Student: Which surface of the target, the Gcv operon activator from Alphaproteobacteria, does this minibinder cover?

The target sequence: MIKRRDLPLYALRSFEAAARLQSLTAAAEELGVTYSAISHQIRKLEQLVALDLFDRRHKPLMLTARGEALFASVRDSFDQLAQATEGLERAEPGGELTISSVPGLGTNWLIPELGEFIRTFRSVDIHITTHFWHREAQNTDADLSIVYGSAEHPGKKVTRLGQSQFFPVCSPRIVDALAKPKTLAGMVLLHDHTEETWSRWLLEAGFDSIQRHQNMYFDNANMSLEAARRGLGVAMGDRVTVKSDLAEGRLIRLFDKSVPAIHPYYIVTKAEDKALPVARALEAWLIDRFSD

The starting binder: DDEDYFSPEDYNSIIRNYIRHSIRRLRRRGRPGDRRRIRELRRVYRRAARDFASASSSDEASDYAYRYIREIKRVLRQ

This is the structural model for those sequences.
């Protein structure tokens, strides 16, 4: 048994290369040394362990049973060491991480959650774009996409994030107006381009249809929520997309009653063998944070 | 149409959420005296919940809601 302080690292590296490539000549070329240097190091290792590690009777070069056991452990150990150093430098950098998201979630949840993540992974340039969920083809060619609606993304890894609840929100500045008049009819309803959430909420809450109200329609939740922050009326928000507004007091939740979103959110990444390690790290990060 | 009027329960929900919002703001701010203001807002909520439970009409509930919104704002100004 070789003690940790006595590990012959150069001999072990020479052994690993020769075993993996089944050739002392190829190992010497890979490591940038002579054949005699590799041969010397392997003999040194065999002497130290008092065992033959190669069976020299064969072509190509083959391991003994004891050699095979050692090779598996040494290979895995060197792979682990190499992986440990990748986070310390940009030797195989970096390049770009592309993220696509539905606009409301992108602006109000993804960006705030990225702060700690980007401090951890400083060597990667991050590109964030938005897509509209009601377009025919949601952009899932990014390294990570947050999509709404469909789990059907052929050739991709798809993870369900969850299904949200919608509830009315407005600026605190207009709360007095909500006490008078005594009905929703005195309120401007702010719609995004989704799901008839106002009609569904009114029905669940026992109110009449949207035709009894003044209505404004926007292409996405960012626009309808900004109108609400400006005091133009009442919008539909969900816990995730209005989290910061509620915490900072730009919006208040008006009613405890809510309606479920028709569709869940999903994270879509490239297939397991094609995904960047940083994209997998981000995926895990976002899954943990969405539950919060 | 009576179906479109806010019920006393609707107003209770509005006031409860406005008080939650106000307490959250005071906790983030953390000035001297804000713990007292939070206690006062909790008392306002308990009174409001009782008044809304006893309200016999939307008009009565609306009048309570208007007064409680003003009281909440007064506490926050202190």
């Amino acid at each position: 048994m070789i003690k940790r302080r006595d590990l012959p690292l150069y001999a072990l590296r020479s052994f690993e290369a020769a075993a993996r490539l089944q050739s002392l000549t190829a190992a010497a070329e890979e490591l940038g040394v002579t054949y005699s240097a590799i041969s010397h190091q392997i003999r040194k290792l065999e002497q130290l362990v008092a065992l033959d590690l190669f069976d020299r009777r064969h072509k190509p070069l083959m391991l003994t049973a004891r050699g095979e056991a050692l090779f598996a452990s040494v290979r895995d150990s060197f792979d682990q060491l190499a992986q440990a150093t990748e986070g310390l430098e940009r030797a195989e950098p970096g390049g770009e991480l592309t993220i696509s998201s539905v606009p409301g979630l992108g602006t109000n949840w993804l960006i705030p959650e990225l702060g700690e993540f980007i401090r951890t992974f400083r060597s990667v340039d991050i590109h964030i774009t938005t897509h509209f969920w009601h377009r025919e083809a949601q952009n899932t060619d990014a390294d990570l996409s947050i999509v709404y609606g469909s789990a059907e993304h052929p050739g991709k890894k798809v993870t369900r994030l969850g299904q949200s609840q919608f509830f009315p929100v407005c600026s605190p500045r207009i709360v007095d107006a909500l006490a008078k008049p005594k009905t929703l009819a005195g309120m401007v309803l702010l719609h995004d381009h989704t799901e008839e959430t106002w009609s569904r909420w009114l029905l669940e809450a026992g109110f009449d249809s949207i035709q009894r109200h003044q209505n404004m329609y926007f292409d996405n939740a960012n626009m309808s929520l900004e109108a609400a922050r400006r005091g133009l009326g009442v919008a539909m928000g969900d816990r995730v997309t209005v989290k910061s507004d509620l915490a900072e007091g730009r919006l208040i939740r008006l009613f405890d009653k809510s309606v479920p979103a028709i569709h869940p959110y999903y994270i879509v990444t490239k297939a397991e063998d094609k995904a960047l390690p940083v994209a997998r790290a981000l995926e895990a990060w976002l899954i943990d944070r969405f539950s919060d | 149409d009576d179906e479109d009027y806010f019920s006393p329960e609707d107003y209770n929900s509005i006031i409860r959420n406005y008080i939650r919002h106000s307490i959250r703001r005071l906790r983030r701010r953390g000035r001297p005296g804000d713990r007292r203001r939070i206690r006062e807002l909790r008392r306002v909520y308990r009174r409001a919940a009782r008044d809304f439970a006893s309200a016999s009409s939307s008009d009565e509930a609306s009048d309570y809601a208007y007064r409680y919104i003003r009281e909440i704002k007064r506490v926050l100004r202190q």

Tutor: A patch of loops and short helices, mixing hydrophobic and charged side chains. The binder meets it with its N-terminal loop and first and third helices. Every structure and outcome here comes from computation, not laboratory measurement. Residues numbered above 78 are the target's, and the rest are the binder's. Each candidate is compared with the template, the best design so far.

Student: What do D1R and H21S do?

Tutor: Predicted affinity is about the same, so the template stays. Position 1 has no lasting contact either way. Serine gives up H21's packing against the target's P172, G249 and I252 but hydrogen-bonds to the L246 backbone, which may compensate.

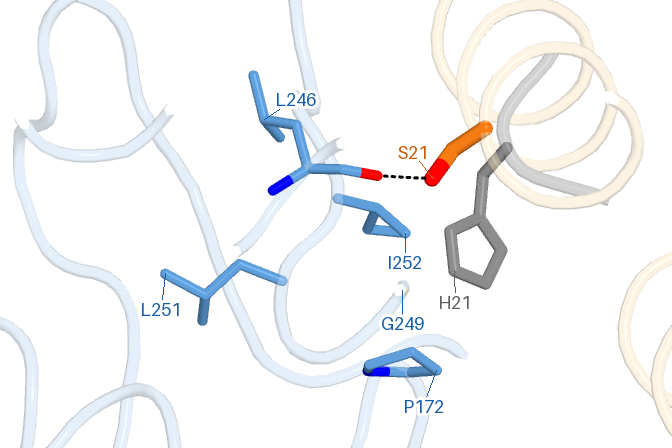
H21S near P172, L246 and I252, with the old side chain gray, the new one orange and target residues blue. Each close-up shows one of several predicted models, with close polar atoms joined by dashes; the text goes by what most predictions agree on, which may be fewer bonds.

Student: And I14A with R16L?

Tutor: This candidate underperforms badly in silico and has no reliable placement. In the first helix, I14 rests against the target's L254 and F255, while R16 forms a salt bridge with D256. Alanine shortens the hydrophobic contact and leucine removes the charge, so either could be responsible.

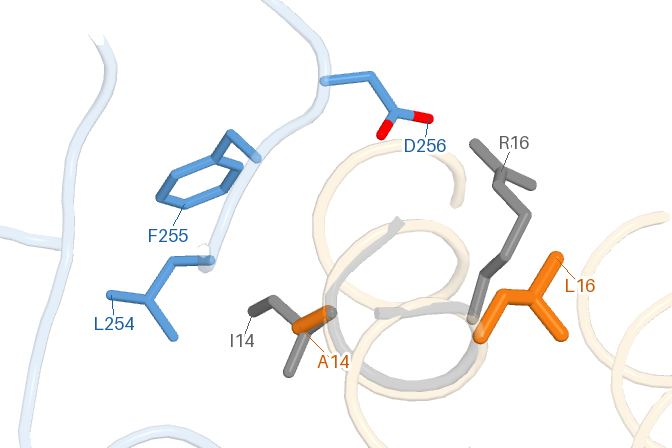
I14A and R16L on the template's pose, beside L254, F255 and D256.

Student: How about F6H and R24Q?

Tutor: Predicted affinity is much lower, and the binding mode is uncertain. The binder's F6 lies against a largely hydrophobic patch including L184, F207 and F255, which probably suits polar histidine poorly. Glutamine may also forfeit R24's hydrogen bond to the L246 backbone.

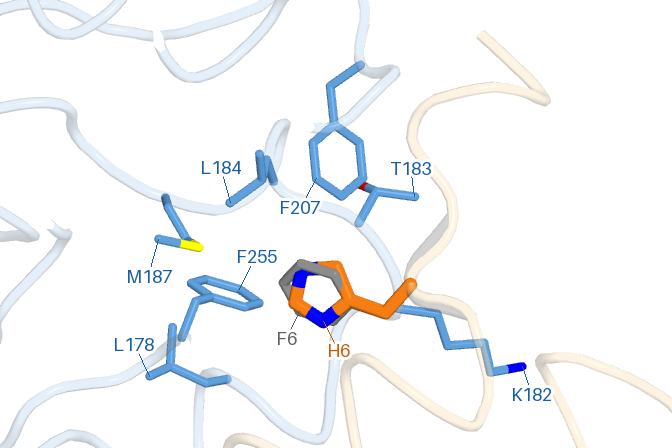
F6H on the template's pose, near L184, F207 and F255.

Student: What about Y5E and R24E?

Tutor: The candidate is level with the template in silico and is not kept. Y5's packing against the target's K182 becomes a salt bridge, with added contact to T183. E24 loses arginine's contacts with L246 and A247. That loss is tolerated here, pointing to F6H as the likelier problem before.

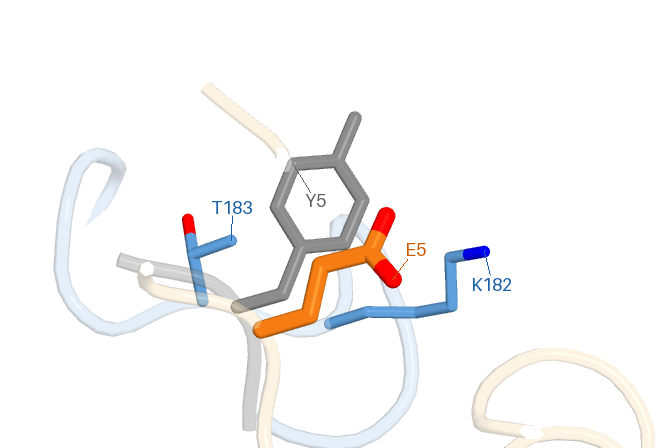
Y5E beside the target's K182 and T183.

Student: What comes of D10N and H21F?

Tutor: The pair underperforms in silico, with no dependable pose. Asparagine cannot keep D10's salt bridge to the target's K257, and phenylalanine puts a wholly nonpolar ring beside P172 and I252. Their effects cannot be separated.

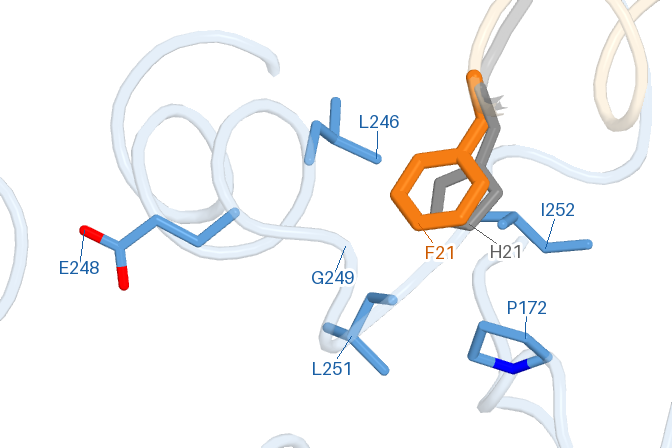
H21F on the template's pose, near P172, G249 and I252.

Student: And S13L with S58P?

Tutor: Predicted affinity is lower, and the placement is unclear. Leucine lacks the hydroxyl that lets S13 hydrogen-bond to the target's D256 backbone. S58 only grazes K182, but proline might disturb the binder's third helix.

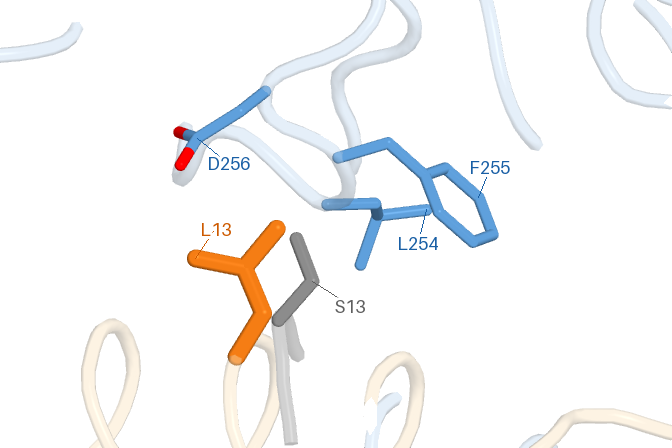
S13L beside the target's L254, F255 and D256.

Student: How do H21R and D63S fare?

Tutor: They underperform by a wide margin in silico, leaving no trustworthy pose. D63 has no regular target contact, so suspicion falls on arginine, whose long, charged side chain may fit poorly against P172 and I252.

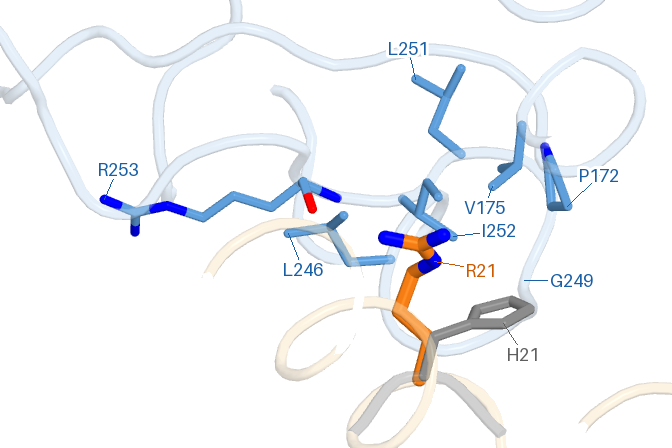
H21R on the template's pose, near P172, G249 and I252.

Student: What does I69M do?

Tutor: Predicted affinity is higher, and this becomes the template. In the third helix, isoleucine touches only the target's V175, whereas the longer, flexible methionine also reaches D176. Elsewhere the binder's Y11 gains contact with L184 and Y18 with I252, so the benefit may include a small resettling of the interface.

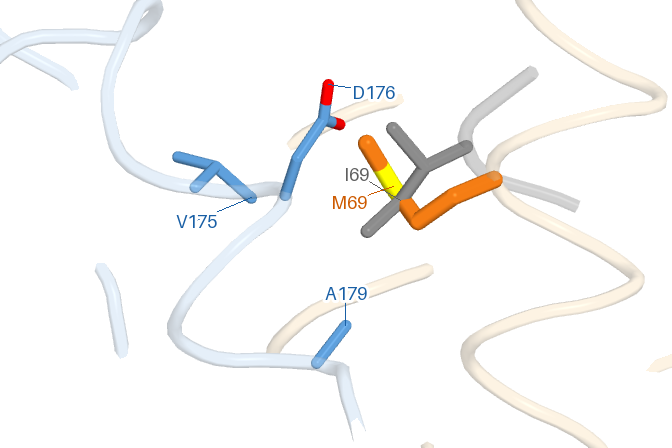
I69M beside the target's V175, D176 and A179.

Student: And H21D with D59S?

Tutor: In silico it falls far below the template, without a credible pose. D59 hardly reaches K182 in this template. The likelier cause is aspartate at 21, which replaces a ring with a charge against the target's nonpolar P172 and I252.

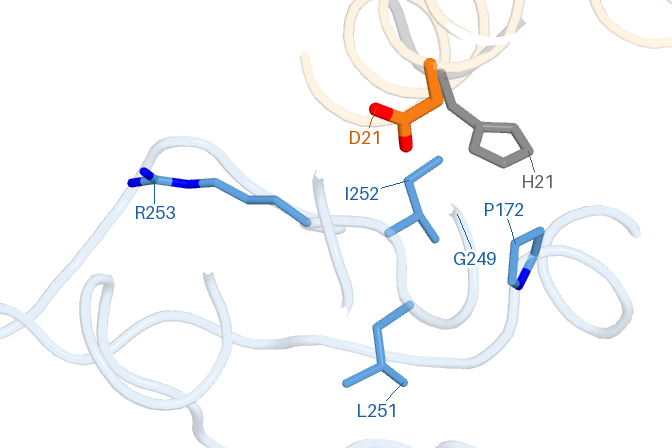
H21D on the template's pose, near P172, G249 and I252.

Student: What about D10S and Y66W?

Tutor: Predicted affinity is far lower, and the pose is unresolved. Serine removes the charge that pairs D10 with the target's K257, and may lose its contact with F255. Tryptophan adds bulk where Y66 lies against K180. Either could matter.

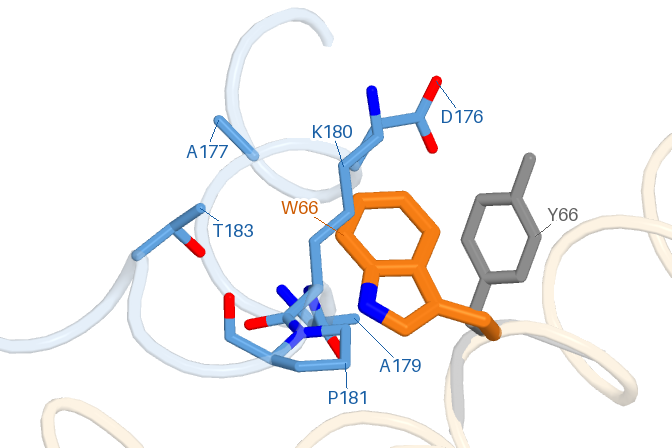
Y66W on the template's pose, near A179, K180 and P181.

Student: How about N17E and R28D?

Tutor: This pair underperforms severely in silico and cannot be placed reliably. N17 lies against the target's R253 and hydrogen-bonds to D256, which would probably repel glutamate. Aspartate also cannot donate R28's hydrogen bond to the A247 backbone.

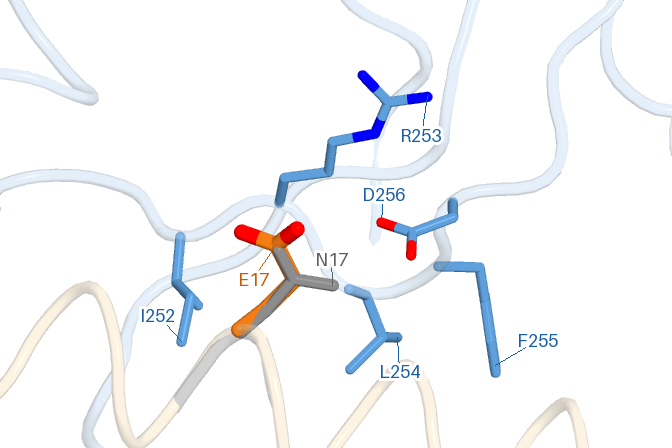
N17E on the template's pose, near R253 and D256.

Student: And F6M with H21Y?

Tutor: The candidate outperforms the template in silico and replaces it. In the outgoing template, F6 touches the target's L184 and F255. Flexible methionine keeps both, adds T183 and F207, and restores a backbone hydrogen bond with K182. Tyrosine retains histidine's contacts with P172, G249 and I252. The contacts suggest M6 contributes, but neither substitution is tested alone.

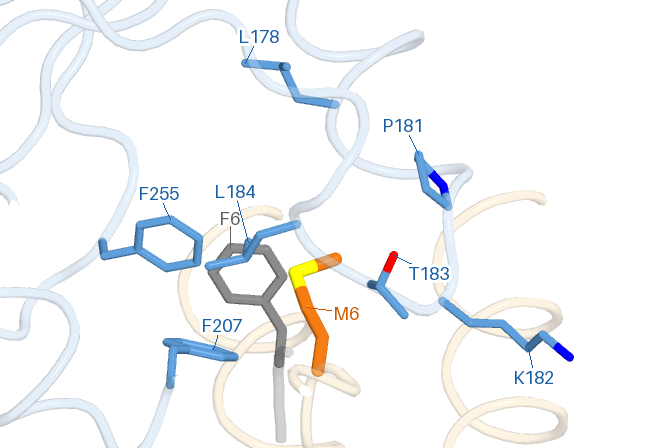
F6M among the target's K182, L184, F207 and F255.

Student: What do Y11F and Y66E give?

Tutor: Higher predicted affinity, so both carry forward. Without its hydroxyl, residue 11 exchanges a hydrogen bond to the target's P181 backbone for packing against K182. E66 loses tyrosine's contact with K180 and makes no lasting replacement. These contacts do not readily explain the gain.

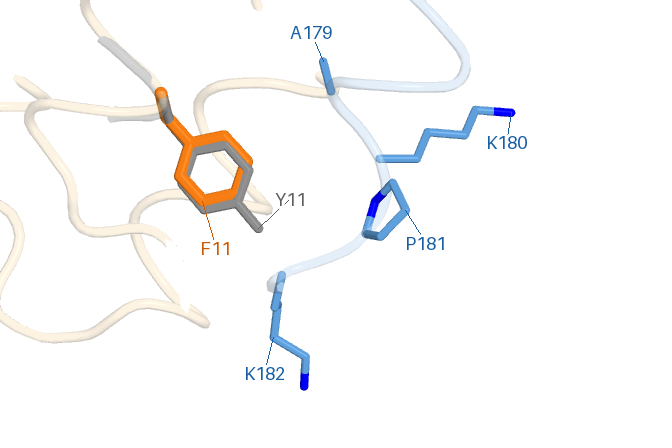
Y11F beside the target's P181 and K182.

Student: And Y5K with M6R?

Tutor: Predicted affinity is much lower. K5 loses tyrosine's contacts with K182 and T183 and only brushes F207. R6 still touches L184 and hydrogen-bonds to the L178 backbone, but loses F207, F255 and the backbone bond to K182. Positive charges probably sit poorly beside this hydrophobic patch and the target's lysine.

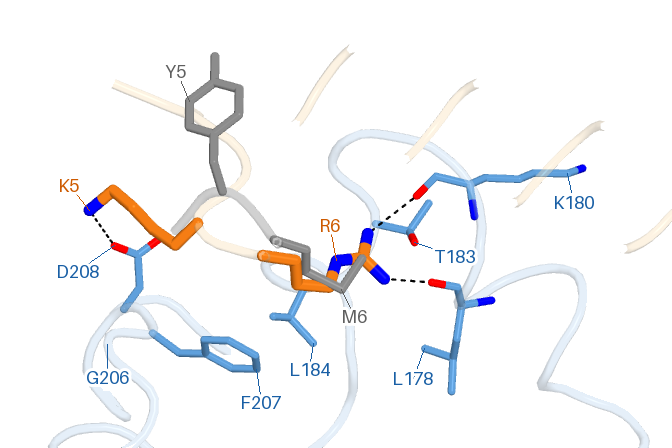
Y5K and M6R near the target's L178, L184 and F207.

Student: What about Y5Q and N17Q?

Tutor: It underperforms heavily in silico, with no convincing pose. Y5 lies against the target's K182 and T183, but glutamate was tolerated there earlier. That casts suspicion on N17Q, whose extra carbon may misplace the amide that bonds to D256 beside I252 and R253.

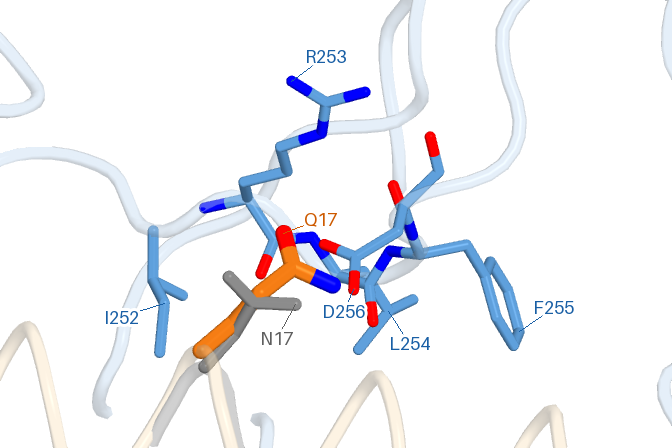
N17Q on the template's pose, near I252, R253 and D256.

Student: Which design comes out best?

Tutor: The one carrying F6M, Y11F, H21Y, Y66E and I69M. Its predicted affinity is far higher than the starting binder's, and its interface is modelled with confidence.

Its sequence: DDEDYMSPEDFNSIIRNYIRYSIRRLRRRGRPGDRRRIRELRRVYRRAARDFASASSSDEASDYAERYMREIKRVLRQ

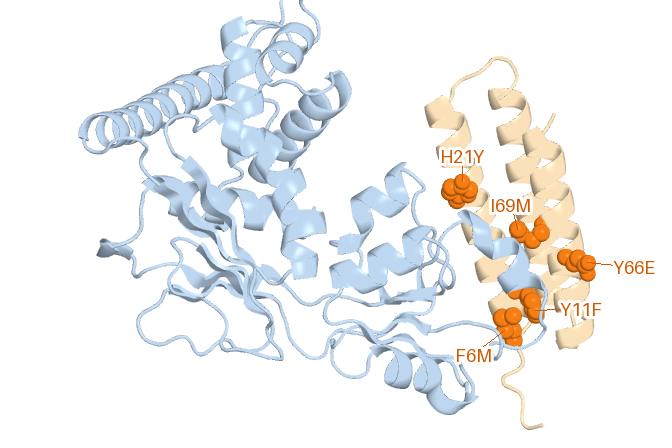
The final complex, with the target pale blue, the binder pale orange and the substituted side chains as orange spheres.

Student: So what does this target want from a binder?

Tutor: The predictions favor hydrophobic side chains at the center: methionine at binder position 6 against L184, F207 and F255, and isoleucine at 14 against L254 and F255. They also favor methionine at 69 beside D176, and accommodate phenylalanine at 11 against K182. Around the target's D256, they favor keeping the polar set of S13, R16, N17 and R20.

Position 21, facing P172 and I252, accepts tyrosine, histidine or serine, all uncharged and able to hydrogen-bond. Positions 1, 24 and 66 appear less important for direct contact.

The predictions argue against polar or charged residues at 6, charges at 21, longer side chains at 17 and removing the acid at 10. Each of those warnings rests on paired substitutions, so it remains an inference.